The site on the autoproteolytic subunit of translesion error-prone DNA polymerase V from Chromatiaceae poses a mixed chemical problem. Short strands carrying leucine and valine lie among loops rich in glycine and charged residues, so a binder must cover nonpolar surface while compensating the polar groups it takes away from water.

Target sequence: MSPPFCHDNRQASRPRPATKPLRVGAIPCPVARAMPCPLPRMTWPVQAGFPSPAEDDQEPAIDLNALLVPHPEATFLLRVRGHSMTGAGIDDGDVLLVDKALTPSHGRIVIAVVDGEFTVKRLHLGRDGVRLEAANPDYAPIRFQGGQELQVWGVVTRVIKTL

Starting 84-residue minibinder: MIPFARENADGDLDLAARTPSGTTLVIATLPGMRVVEERRDGDRVTLDVEEVRPDPYPIPYDFNVVEMYFDDDDYLVISLYRRQ

Predicted starting complex, target first:
């Protein structure tokens, strides 16, 4: 069962114009803090070269939401369309966790709004200039000319892949 | 590239940079914040900030200083912290 996603259907209570650009996952879906979902923490037996202490009879449960979503009110799910970030392990159809409470920094993968459209890219914030870089050699970096606007919308923290 | 802050049309605080080509790029927006005092020392900008609207959902604030500067590798750093 797929996790819930925000779709353009956030406006489903009103007519959708047929000419609006499609942004699958473009309308972010907030990740609300759900009830805790504790999961057992396990040590993998195939790593038997690591000694197991005799006193490890209890492992604390892992709340997946707490592990992955430190700022649930600021974290959103977006689905990836396209191939510009495959070199960073982000493939078409993957789901991204995007945290708007994190301050963007150089080298982070971000969701940016460029000319009204969401894109996922690596952020270059150098003294020499700002670029949005793909992690795919078939895609040129996005550079900015006078009059263009860039807004970093949020920082990508996780990629969720369905195997 | 020259970092700066500005109030945007929604009354929120933009952290931005002006490139050598004259393009203004909004790097981050801090809802409900305003600058109380700005100090600039070369490329370093230090902003004392305060929250002027209720904590906008979904981002709670736990800082009152914003610094923007270039690190030793010439990358822009935005640091948020609370001055005691």

All structures and binding outcomes here came from a predictive model, and none was measured. Each step was compared with the reference, the best design up to that point.

## Step 1: L76T

Binder L76, in strand 7, made a backbone hydrogen bond with target L125. The sequence containing L76T was predicted to bind far more loosely and was set aside. No reliable complex emerged. Threonine retains the same backbone groups, so leucine's nonpolar bulk probably helped to position the strand.

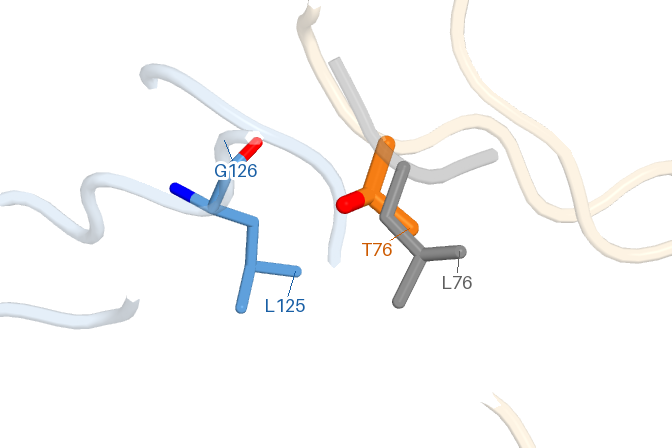
L76T beside target L125 and G126, with the old side chain gray, the new one orange and target residues blue. These views use one predicted model apiece and draw its polar contacts as dashes; the text counts only contacts that most of the models share.

## Step 2: V26P

Binder V26, in strand 3, paired its backbone with target L150 and V152. In the prediction, V26P left the binder holding far less tightly, and the reference stood. The variant had no dependable placement, probably because proline lacks the amide hydrogen and shape that strand pairing needs.

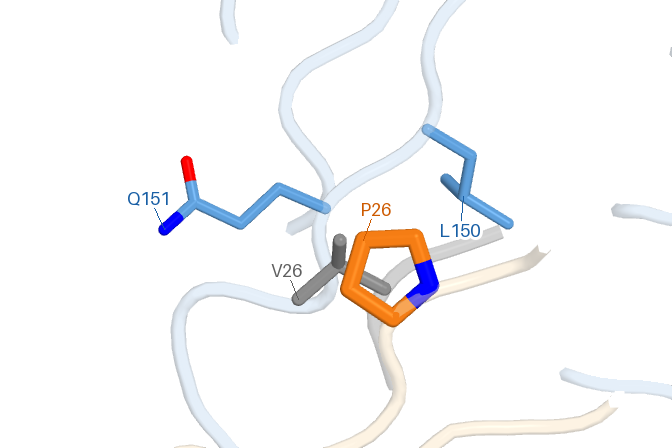
V26P beside target L150 and Q151.

## Step 3: Y75R

Binder Y75, in strand 7, rested against target H106. As a result of Y75R, predicted affinity was essentially neither gained nor lost, and tyrosine stayed. Arginine kept that contact and added a hydrogen bond to H106, while binder P58 left target E73. A long side chain apparently could stand in for the ring.

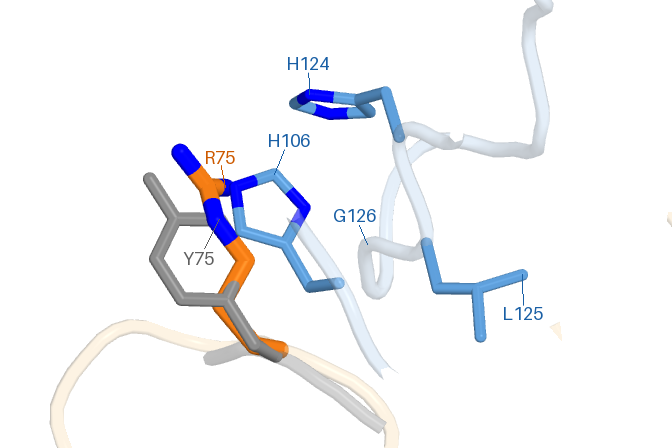
Y75R with target H106, H124, L125 and G126.

## Step 4: M1W and D74W

Binder M1, in a loop, lay against target G129 and V130, and D74, in strand 7, formed a salt bridge with target R127. Both also hydrogen-bonded to R127 backbone to backbone. With tryptophan tried at both positions, modelled binding dropped steeply, and neither swap was kept. No credible arrangement remained. Crowding or the lost charge could have been responsible, but neither swap was isolated.

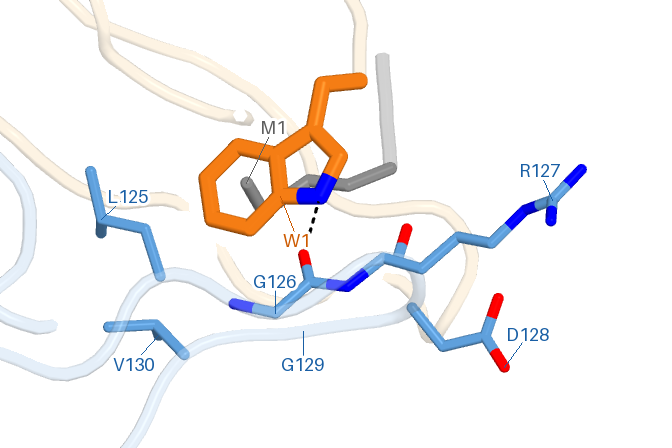
M1W with target L125 through V130.

## Step 5: I27R and L76K

Binder I27, in strand 3, touched target P104 and L125, while binder L76 paired with the L125 backbone. By the model's reckoning, the variant was a far weaker binder than the reference, which stood. It could not be placed reliably. Positive charges plausibly suited this nonpolar patch poorly, although losing L76 alone might have sufficed.

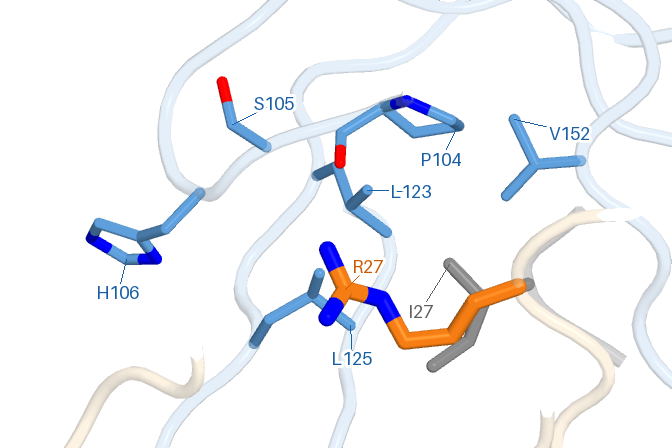
I27R laid onto the earlier design's pose, near target P104, H106, L125 and V152.

## Step 6: F70E and L76E

Binder F70, in strand 6, leaned on target R127, and binder L76 bonded to the target's L125 backbone. The sequence containing both glutamates was predicted to bind far more loosely and was dropped. No trustworthy complex formed. Any attraction to R127 was presumably outweighed by replacing nonpolar side chains with charges.

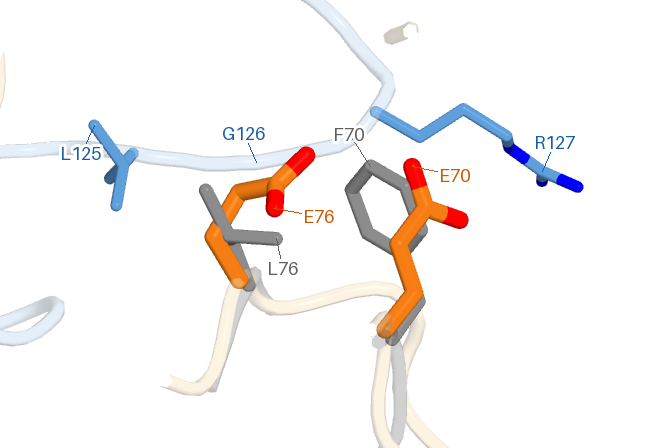
L76E and F70E near target L125, G126 and R127.

## Step 7: S21M and F70N

Binder S21, in a loop, had no steady partner on the target, whereas F70 touched target R127. The swaps left the binder binding far less tightly in the model, and both were discarded. Its position became uncertain. A small polar residue at 70 may have unsettled the binder's sheet, but the methionine could also have been responsible.

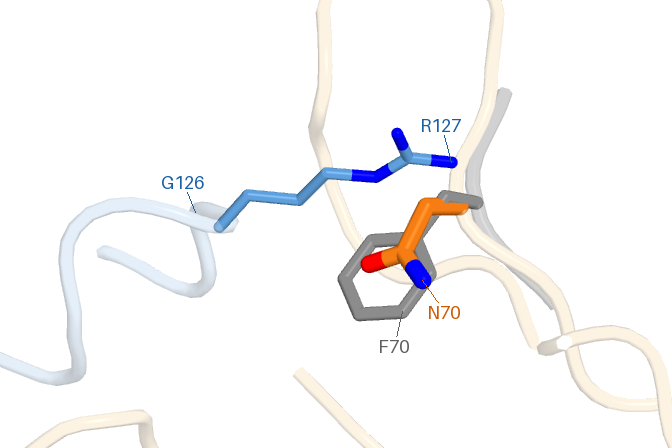
F70N near target G126 and R127.

## Step 8: P58R and D74F

Binder P58, in a loop, touched target E73, and binder D74 held target R127 through backbone and charge. As a result of these swaps, much predicted affinity was lost, and the reference stayed. No clear binding mode survived. As in step 4, an aromatic residue had replaced the aspartate, which cast suspicion on that swap without isolating it.

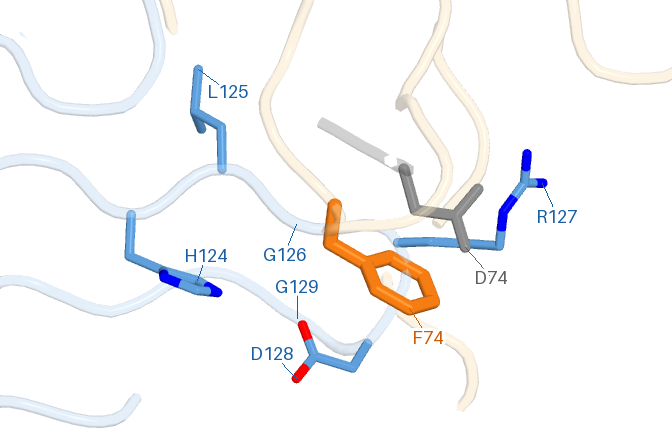
D74F laid onto the earlier design's pose, with target H124 through G129.

## Step 9: D55N

Binder D55 sat in a loop without lasting target contact. When D55N was tried, computed binding rose sharply, and the variant became the reference. Asparagine made no lasting contact either. Elsewhere, binder R6 gained a salt bridge with target E149, and binder S21 and G22 gained backbone hydrogen bonds with target G146 and G147, respectively. Removing a charge may have changed how the binder settled, but no local contact explained the gain.

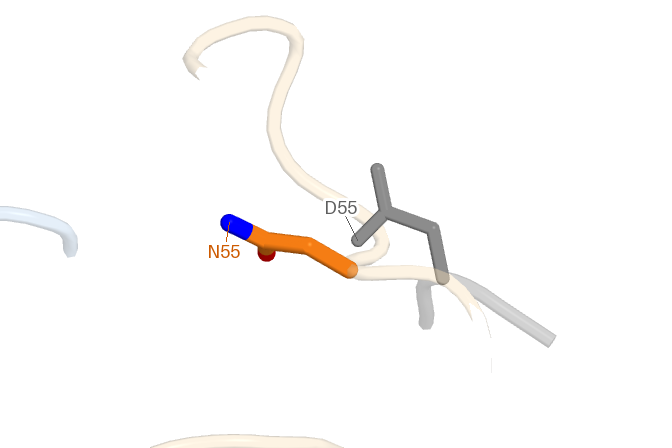
D55N, with no target residue close enough to draw.

## Step 10: V45L

Binder V45, in strand 5, had no stable contact with the target. By the model's reckoning, the V45L variant was about as good a binder as the reference, so valine stayed. Leucine likewise found no partner, consistent with a conservative swap away from the interface.

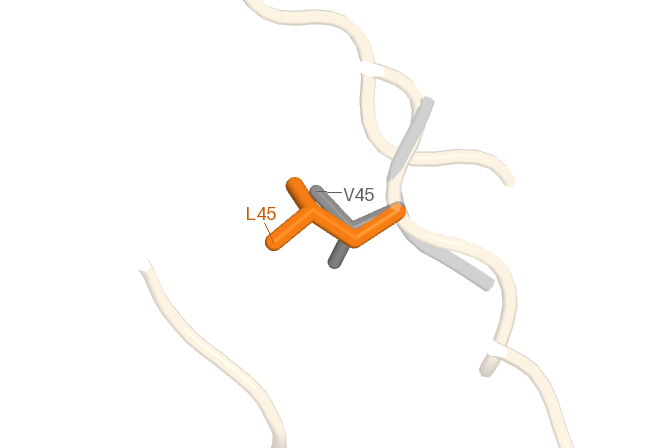
V45L, with no target residue near enough to show.

## Step 11: D43E and F70E

Binder D43, in a loop, formed a salt bridge with target R127, which binder F70 also touched. The sequence containing both swaps was predicted to bind far more loosely and was not kept. It had no reliable placement. Position 70 may have tolerated a charge poorly, though the longer acid at 43 could have contributed.

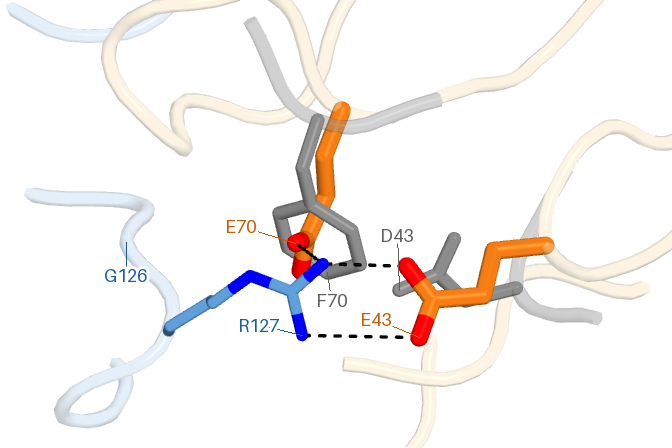
F70E and D43E near target G126 and R127.

## Step 12: Y75T

Binder Y75 still lay against target H106. Y75T left the binder with a looser predicted hold, so tyrosine remained. Threonine touched H106 too, but binder M1 stopped packing against target R127, and the links from binder R6 to target E149 and from binder S21 to target G146 disappeared. Given the arginine result, a short, branched side chain probably seated the binder less well than a long one.

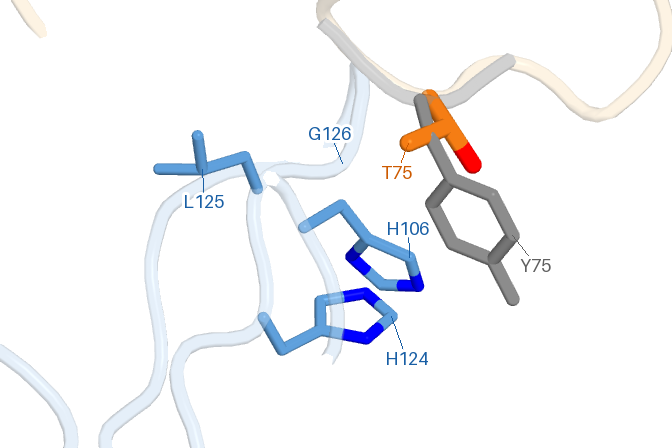
Y75T with target H106, H124, L125 and G126.

## Step 13: A28Q

Binder A28, in strand 3, only grazed target T103 and P104. As a result of A28Q, predicted affinity was gained, and the swap joined the reference. Glutamine packed against both residues and hydrogen-bonded to T103. Filling that space apparently outweighed losing the contacts of binder S21 and T23 with target G146 and Q148, respectively.

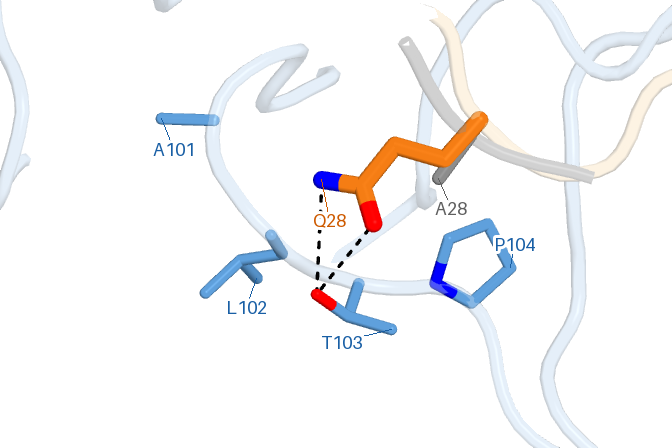
A28Q beside target A101 through P104.

## Step 14: T23A and L25A

In strand 3 of the reference, T23 touched target L150, and L25 touched target V130, L150, Q151 and V152. With alanine tried at both, modelled binding rose, and both swaps were carried forward. Binder A23 met target F144, while A25 kept contact with V130. Binder P20 reached target D128, and binder S21 hydrogen-bonded to the backbone of target F144 and G146. Smaller side chains may have let the strand and adjoining loop settle closer, though neither swap could be credited alone.

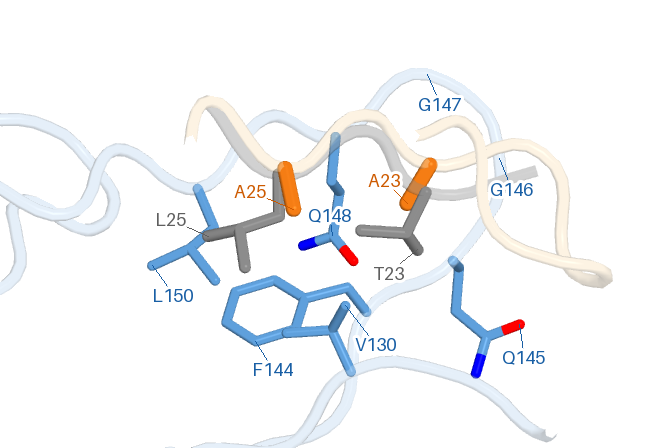
L25A and T23A with target V130, F144 through Q148, and L150.

## Step 15: Q28H and P58K

Binder Q28 touched target T103 and P104 and hydrogen-bonded to T103, while binder P58 rested on target E73. By the model's reckoning, this variant was a stronger binder than the reference, and replaced it. H28 kept the packing without the hydrogen bond, suggesting that bond was dispensable. K58 lay against E73, where its charge may have helped, although no salt bridge appeared. The contributions were not separated.

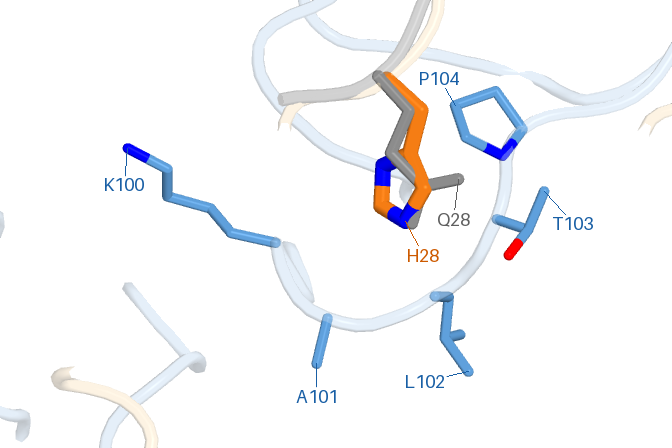
Q28H beside target K100 through P104.

## Step 16: Y57F and F70H

Binder Y57, in a loop, touched target A74, K100 and A101, and binder F70 touched target R127. The sequence containing both swaps was predicted to bind with about unchanged tightness, and the reference stood. F57 kept the same partners, so the hydroxyl seemed unnecessary. H70 had no steady target contact and binder D43 lost its salt bridge, while binder Y75 gained contact with target G126. The contacts of positions 43 and 70 with R127 therefore appeared expendable here.

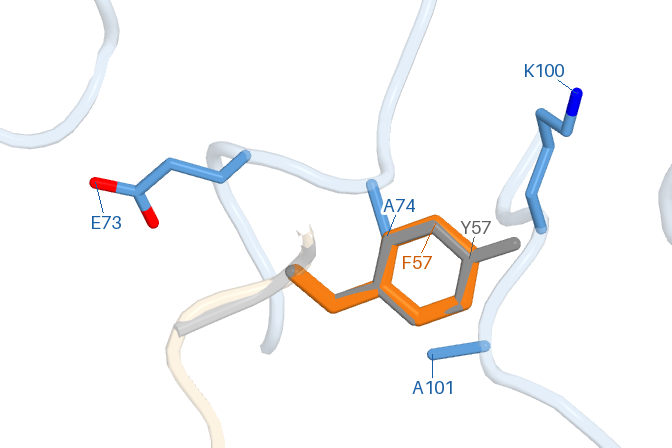
Y57F with target E73, A74, K100 and A101.

## The resulting design and the target's preferences

The best design came from step 15 and was predicted to bind far more tightly than the start. It carried T23A, L25A, A28H, D55N and P58K.

Final sequence: MIPFARENADGDLDLAARTPSGATAVIHTLPGMRVVEERRDGDRVTLDVEEVRPNPYKIPYDFNVVEMYFDDDDYLVISLYRRQ

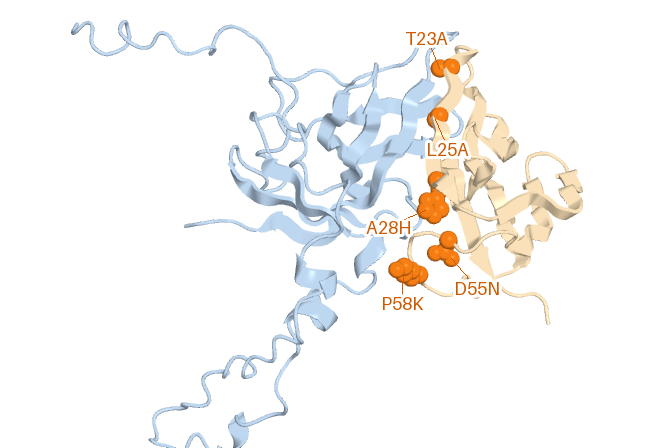
The final complex, with the target pale blue, the binder pale orange and side chains that differ from the start as orange spheres.

The predictions favored an interface built on backbone pairing. Binder S21, G22, T24 and V26 followed the target from G146 to V152, while binder L76 paired with target L125, and binder M1 and D74 with target R127. The best design kept nonpolar side chains at binder positions 1, 26, 27 and 76, with binder D74 and R6 opposite the complementary charges of target R127 and E149.

On the binder, the predictions also favored alanines together at 23 and 25, a residue at 28 large enough to reach target T103 and P104, a long side chain at 75, and asparagine over aspartate at 55. Lysine at 58 was favored in company with H28, and the rings tried at 57 and 70 were tolerated. The clearest things to avoid were proline at 26 and threonine at 76 or, less severely, at 75. Charges at 27 or 76, aromatic residues at 74, and glutamate or asparagine at 70 also fared badly in the model, but only in paired swaps, so those warnings were less certain.